Predicted effects of substitutions in a minibinder against bacterial acyl carrier protein

The target was a bacterial acyl carrier protein.

Target sequence: MSVEDKVKKIIAEKLGVEIDKVVPEASFVDDLGADSLDLVELIMSMEEEFETDISDEVAEKLLTVKDVIDYINSH

Starting design of the binder: DDLDIEDIELMLILFREIRSALRELVRAFKQKHHGHDDDEDIERALRRIRQILRIFRERFPDTPAYSEFQSFVFSFLLRLFRFVRNQ

Structure prediction before any mutation:
Amino acid sequence: MSVEDKVKKIIAEKLGVEIDKVVPEASFVDDLGADSLDLVELIMSMEEEFETDISDEVAEKLLTVKDVIDYINSH
Amino acid sequence: DDLDIEDIELMLILFREIRSALRELVRAFKQKHHGHDDDEDIERALRRIRQILRIFRERFPDTPAYSEFQSFVFSFLLRLFRFVRNQ
């Protein structure tokens, strides 16, 4: 399973949305309906799944599905 | 596009309520650490936080005010949960 496929699966599960809605340009807040707690769970799930650290400053800038995929691919 | 005085008053109420709910959440984590209460107090504080966020979003959708409110709560919760995880 590719990084992109894993990221999309986690997002769909944590936000309770259909995976077809999890497109790279989708905004977590504006398009996928995430609230602050959803975003915290998402960030921490990504850290666990990909065994990476996401600084507070970076986390605040991960606004779209693509942002997360790009971050994971570069680390 | 312009906020009236009633909107400003509601925003002030929601800021006060979220500060109160976040303090309750911190207090609940402190009590769990000392063995007093279980996860029920934490879950109650989180439900209150979600409700306040929902009210703000429903009343002020697609506004910079909601975006800033959400960002503040996100940053606070992320730092708190990471702090608790590392204890």

The structures and the outcomes below were both computed by a prediction model; nothing here was measured in an assay.

1. The first candidate combined two substitutions in the starting design, L46K and S75I. Leu46, on the binder's second helix, packed against the target's Leu37. Ser75, on the third helix, hydrogen-bonded to the target's Glu60. Relative to the starting design, the pair was predicted to make a better binder of the target, and it became the working design. Lys46 still packed on Leu37 and added a salt bridge to the target's Glu41, while Ile75 packed against Asp56 and Glu60. The new charge pair probably helped, since the target is acidic here, but the two substitutions were not tested apart.

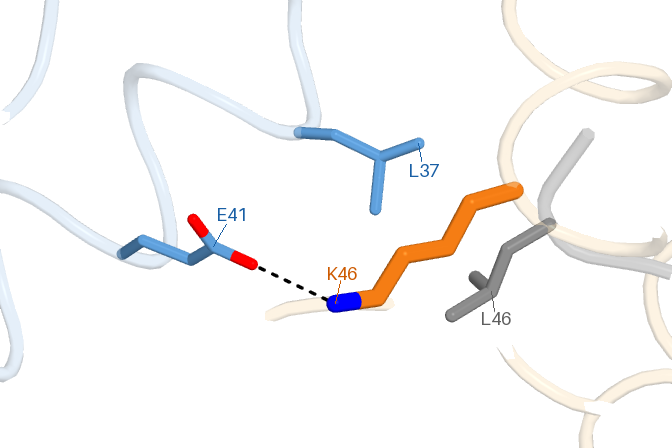
Close-up of L46K, with the old side chain in gray, the new one in orange and the target's Leu37 and Glu41 in blue. Only one of the repeated predictions is pictured each time, with dashes for its possible hydrogen bonds; the text goes by what most predictions agree on, which may be fewer bonds.

2. The next candidate carried F74N. Phe74, on the third helix, packed against the target's Leu39, Val40, Ala59 and Glu60. The predicted call for F74N was much weaker binding, and the working design was kept. Asn74 packed on the target's Ser36 and hydrogen-bonded to it, but its contacts with the other four residues were gone. The likely reason is that a small polar side chain could not replace the broad nonpolar surface of the aromatic ring.

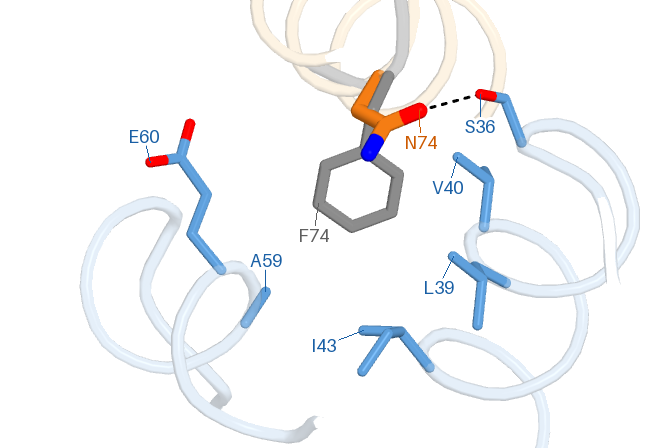
Close-up of F74N, with the target's Ser36, Leu39, Val40, Ile43, Ala59 and Glu60.

3. F81L was examined next. Phe81, further along the third helix, packed against the target's Leu37, Val40 and Met44. Next to the working design, the F81L variant was predicted to bind the target about equally well, and it was not carried forward. Leu81 held its packing on Val40 and Met44 but lost Leu37. One nonpolar side chain had replaced another, which may be why the smaller one served about as well.

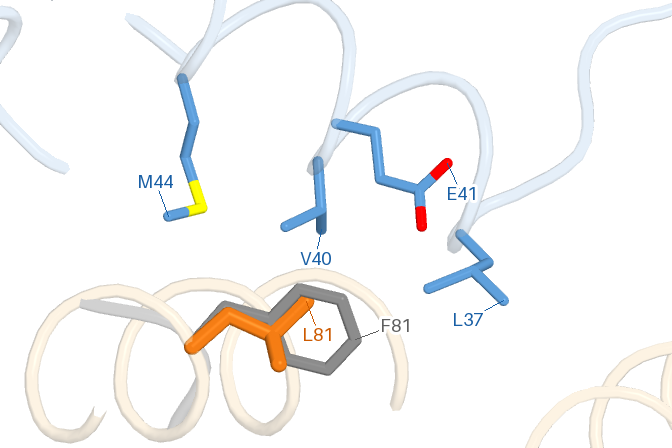
Close-up of F81L, with the target's Leu37, Val40, Glu41 and Met44.

4. This candidate combined L53I, L77K and R82H. Leu53, on the second helix, made only marginal contact with the target's Ser36. On the third helix, Leu77 packed on Leu37, and Arg82 formed salt bridges with the target's Glu47 and Asp56 and a side-chain hydrogen bond to the backbone of Ile54. As assessed, the triple variant was predicted to fall far short of the working design, which stayed in place. The model did not place the three new side chains reliably against the target, so there were no contacts from which to explain the result, and no one substitution could be blamed.

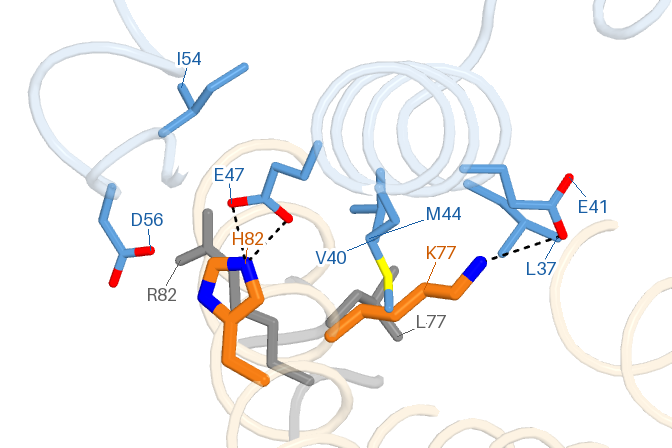
Close-up of R82H and L77K, with the target's Leu37, Val40, Glu41, Met44, Glu47, Ile54 and Asp56.

5. The fifth candidate returned to position 74 with F74R. In the working design Phe74 packed on the target's Leu39, Val40, Ala59 and Glu60. Relative to that design, F74R was predicted to make a far poorer binder of the target, and it was set aside. Arg74 formed a salt bridge with Glu60 and still packed on Leu39, but no longer on Val40 or Ala59. The new charge pair apparently did not repay the loss of nonpolar packing.

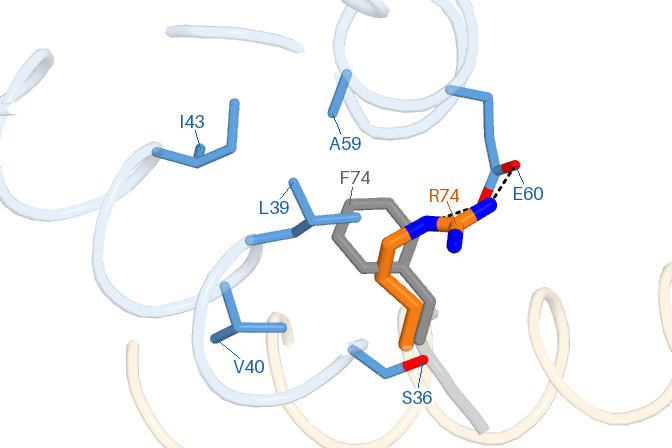
Close-up of F74R, with the target's Ser36, Leu39, Val40, Ile43, Ala59 and Glu60.

6. R50H was then considered. Arg50, on the second helix, packed on the target's Asp35 and Leu37 and formed salt bridges with Asp35 and Asp38. The predicted call was stronger binding, and R50H was carried into the working design. His50 kept the packing on both residues and replaced the salt bridges with a hydrogen bond to Asp35. Nearby, Leu53 now packed on Asp35 and Val73 on Ser36. The contacts at position 50 do not by themselves explain a gain that came with the loss of two charge pairs.

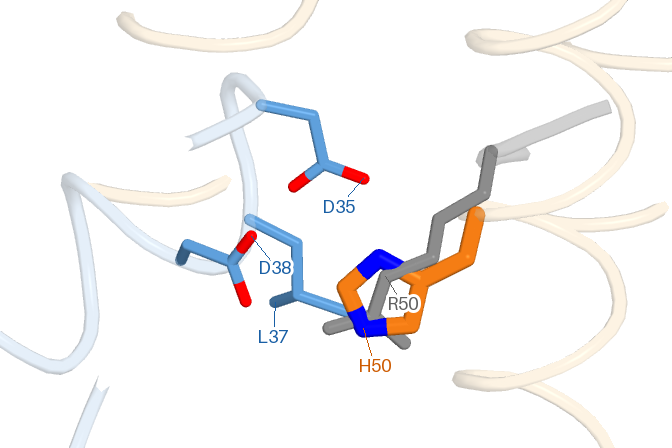
Close-up of R50H, with the target's Asp35, Leu37 and Asp38.

7. The seventh candidate carried S71L. Ser71, on the third helix, lay at the margin of the interface, with only slight contact with the target's Glu60. Next to the working design, the S71L variant was predicted to bind the target about equally well, so the design was left unchanged. Leu71 packed against Glu60. A nonpolar side chain has little to gain from an acidic neighbor, which may be why the added contact counted for little.

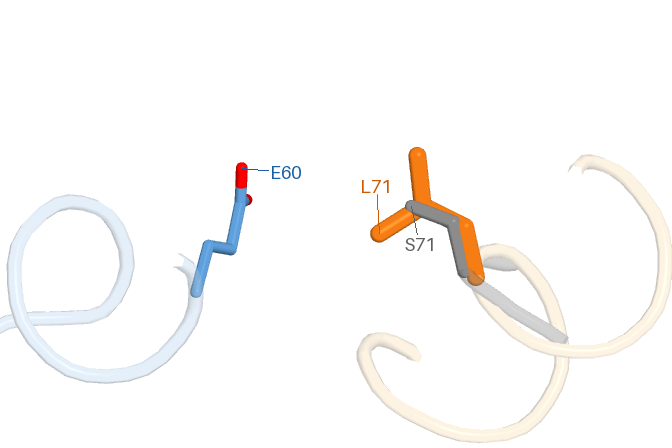
Close-up of S71L, with the target's Glu60.

8. Three substitutions on the third helix were combined here: I75L, L77T and R82V. Ile75 packed on the target's Glu60, and Leu77 on Leu37 and Val40. Arg82 paired with Glu47 and Asp56 and hydrogen-bonded through its side chain to the backbone of Ile54. As assessed, the triple variant was predicted to underperform the working design, which was retained. Leu75 still packed on Glu60, but Thr77 had only slight contact with Leu37 and Val40, and Val82 only grazed Met44. Lost packing at 77 and lost charge pairing at 82 are both plausible causes, and the candidate could not separate them.

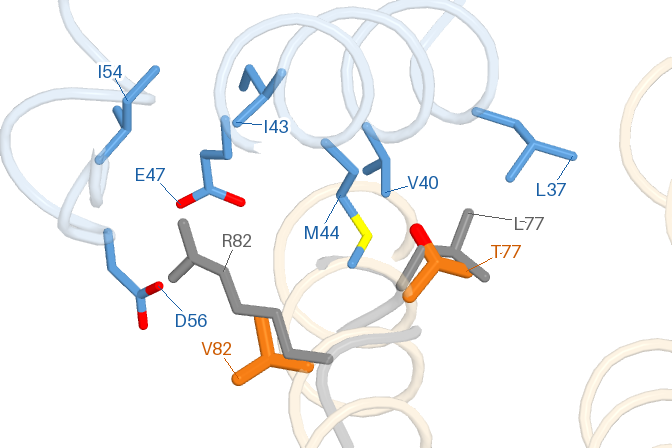
Close-up of R82V and L77T, with the target's Leu37, Val40, Ile43, Met44, Glu47, Ile54 and Asp56.

9. H50V and R79K were introduced together. His50 hydrogen-bonded to the target's Asp35 and packed on Asp35 and Leu37, while Arg79, on the third helix, formed a salt bridge with Asp56. Relative to the working design, the pair was predicted to make a far poorer binder of the target, and it was not adopted. Val50 kept the packing but could not hydrogen-bond to Asp35; Lys79 kept the salt bridge. The missing hydrogen bond may have contributed, although the pair does not isolate it.

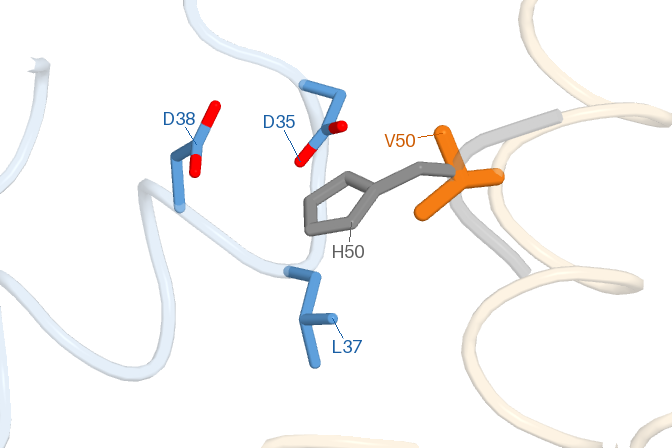
Close-up of H50V, with the target's Asp35, Leu37 and Asp38.

10. The tenth candidate, F74Y, added a single hydroxyl group to the ring of Phe74, which packed on the target's Leu39, Val40, Ala59 and Glu60. The predicted call was weaker binding, and phenylalanine stayed in the working design. Tyr74 kept all four contacts, added packing on Ser36 and hydrogen-bonded to the backbone of Ala59. The contact list therefore does not explain the loss; a cost of placing a polar group in a largely nonpolar site is one possibility.

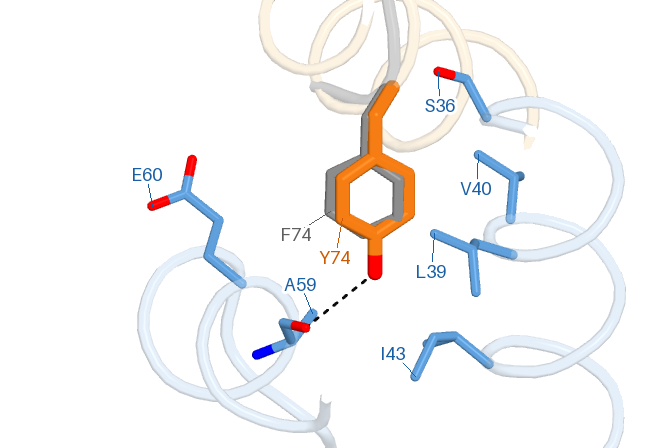
Close-up of F74Y, with the target's Ser36, Leu39, Val40, Ile43, Ala59 and Glu60.

11. Q70F was examined at the start of the third helix's contact surface. Gln70 touched the target through its own backbone, which hydrogen-bonded to Ser36. Next to the working design, the Q70F variant was predicted to bind the target better, and it was carried forward. Phe70 kept the backbone hydrogen bond, and its ring packed on the target's Val29, Asp35, Ser36 and Leu39. The gain probably reflects the new nonpolar packing, notably on Val29 and Leu39.

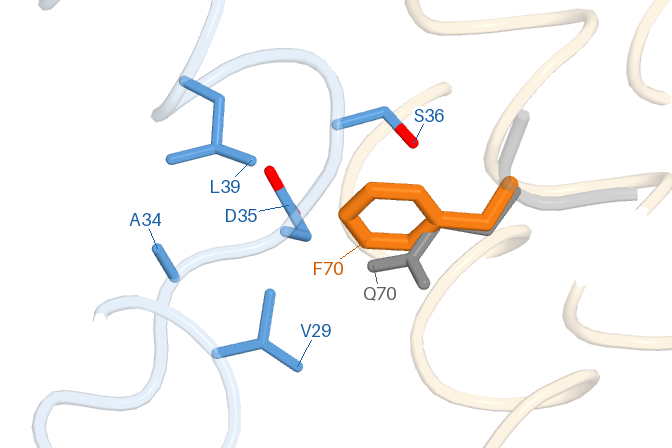
Close-up of Q70F, with the target's Val29, Ala34, Asp35, Ser36 and Leu39.

12. S71L was tried again, now beside Phe70. In this background Ser71 had no steady contact with the target. As assessed, the S71L variant was predicted to perform about like the working design, which was left as it was. Leu71 again packed on the target's Glu60, and again the extra contact seemed to add little, consistent with a weak match between a nonpolar side chain and an acidic one.

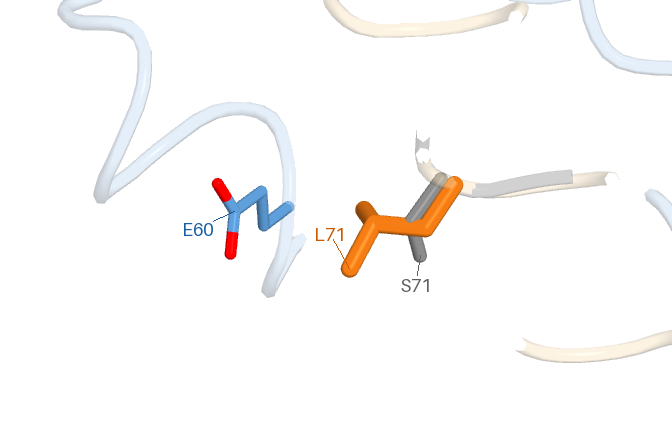
Close-up of S71L beside Phe70, with the target's Glu60.

13. The thirteenth candidate carried E40A. Glu40, on the second helix, had no steady contact with the target. Relative to the working design, E40A was predicted to make an equivalent binder of the target, and it was not taken up. Ala40 had no steady contact either, which probably accounts for the small effect.

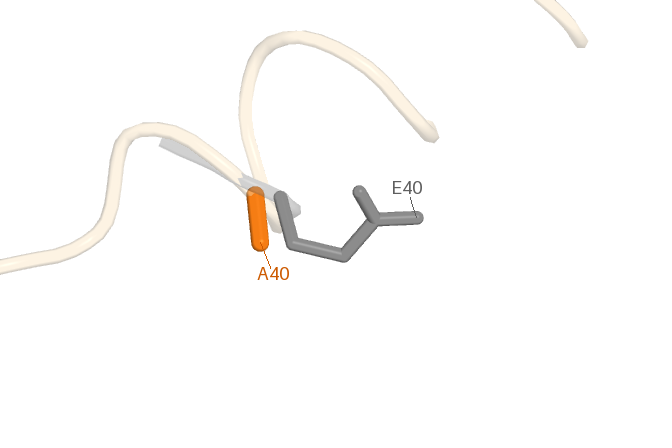
Close-up of E40A, where no target residue is close enough to be drawn.

14. This candidate combined K46R, F74Y and R85L. Lys46 packed on the target's Leu37 and paired with Glu41. Phe74 packed on Ser36, Leu39, Val40, Ile43, Ala59 and Glu60. Arg85, near the end of the third helix, packed on Met44 and formed a salt bridge with Glu47. The predicted call was much weaker binding, and none of the three was kept. Arg46 preserved both contacts of Lys46. Tyr74 hydrogen-bonded to the backbone of Ala59 but lost its packing on Ile43 and Ala59, and Leu85 kept Met44 but lost the salt bridge. The changes at 74 and 85 may both have contributed, in proportions the candidate leaves open.

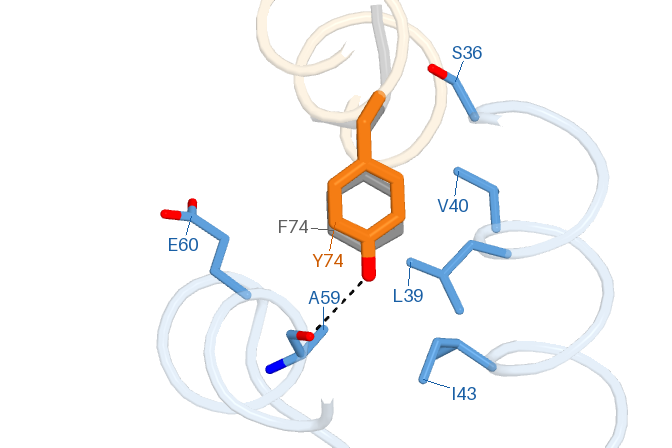
Close-up of F74Y in the triple variant, with the target's Ser36, Leu39, Val40, Ile43, Ala59 and Glu60.

15. M11I, R47Q and R82K were made together. Met11, on the first helix, and Arg47, on the second, had no steady contact with the target. Arg82 paired with Glu47 and Asp56 and hydrogen-bonded to the backbone of Ile54. Next to the working design, the triple variant was predicted to bind the target better, and all three substitutions were carried forward. Ile11 and Gln47 still made no steady contact. Lys82 kept the Glu47 salt bridge and the hydrogen bond to Ile54, gained packing on Met44 and lost the Asp56 pairing. These contacts do not clearly explain the gain, and it cannot be assigned to any one change.

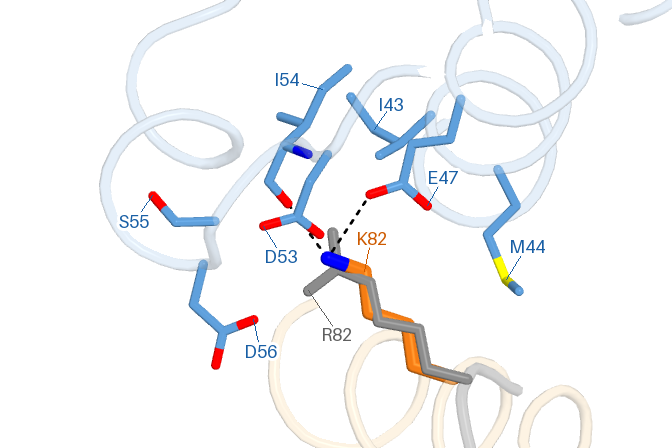
Close-up of R82K, with the target's Ile43, Met44, Glu47, Asp53, Ile54, Ser55 and Asp56.

16. L53D was placed on the second helix, where Leu53 packed on the target's Asp35 and Ser36. As assessed, the L53D variant was predicted to perform about like the working design, which was retained. Asp53 still packed on Asp35 but set a like charge close to it, and the contact with Ser36 was lost. Such a pairing would be expected to be unfavorable, so the contacts do not explain why the predicted effect was so small.

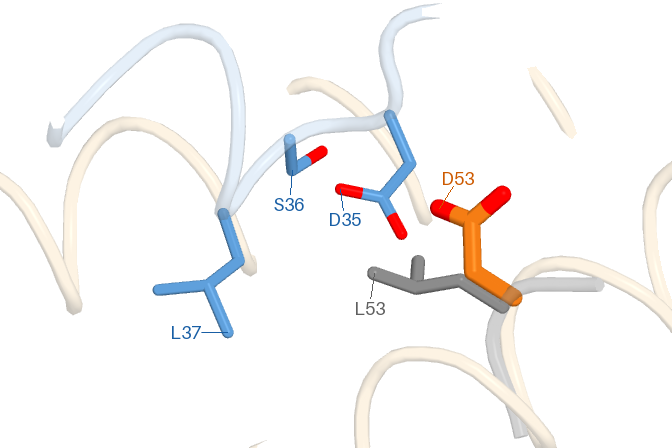
Close-up of L53D, with the target's Asp35, Ser36 and Leu37.

The best design overall was therefore the working design after candidate 15, which carried M11I, L46K, R47Q, R50H, Q70F, S75I and R82K. It was predicted to be a far better binder than the starting design.

Final design: DDLDIEDIELILILFREIRSALRELVRAFKQKHHGHDDDEDIERAKQRIHQILRIFRERFPDTPAYSEFFSFVFIFLLRLFKFVRNQ

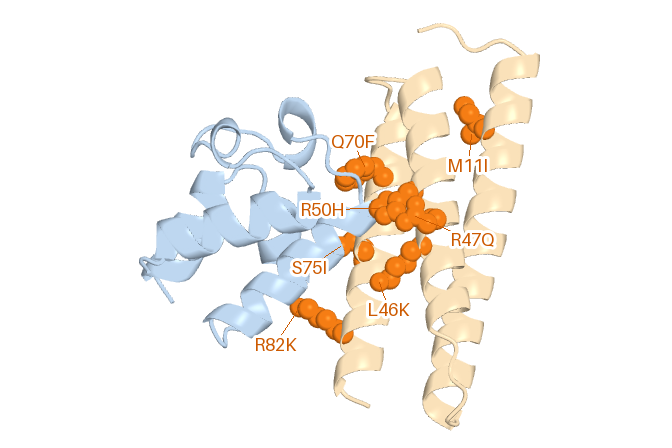
The whole final complex, with the target in pale blue, the binder in pale orange and the side chains that differ from the start shown as orange spheres.

What this target wants from a binder, as far as the predictions show, is a nonpolar core with basic residues around it. Position 74 gave the clearest lesson. The predictions favored phenylalanine against Leu39, Val40 and Ala59; asparagine, arginine and tyrosine each ranked lower when tested alone, even though each gained a polar contact. Position 70 also favored phenylalanine, over glutamine. Position 81 accepted phenylalanine or leucine about equally. Leucine at 77 packed on Leu37 and Val40, and its replacements appeared only in losing combinations, so its importance is likely but not isolated.

Around this core, the target's acidic residues appear to suit basic partners: lysine at 46 near Glu41, lysine at 82 and arginine at 85 near Glu47, and arginine at 79 near Asp56. Each of these preferences rests on combined substitutions and remains provisional. More charge was not always favored, since histidine ranked above arginine at 50, beside Asp35.

Positions 40 and 71 made little difference, as did aspartate for leucine at 53. The predictions advise most firmly against putting a polar or charged group at 74, and more tentatively against giving up the basic side chains that face Glu47.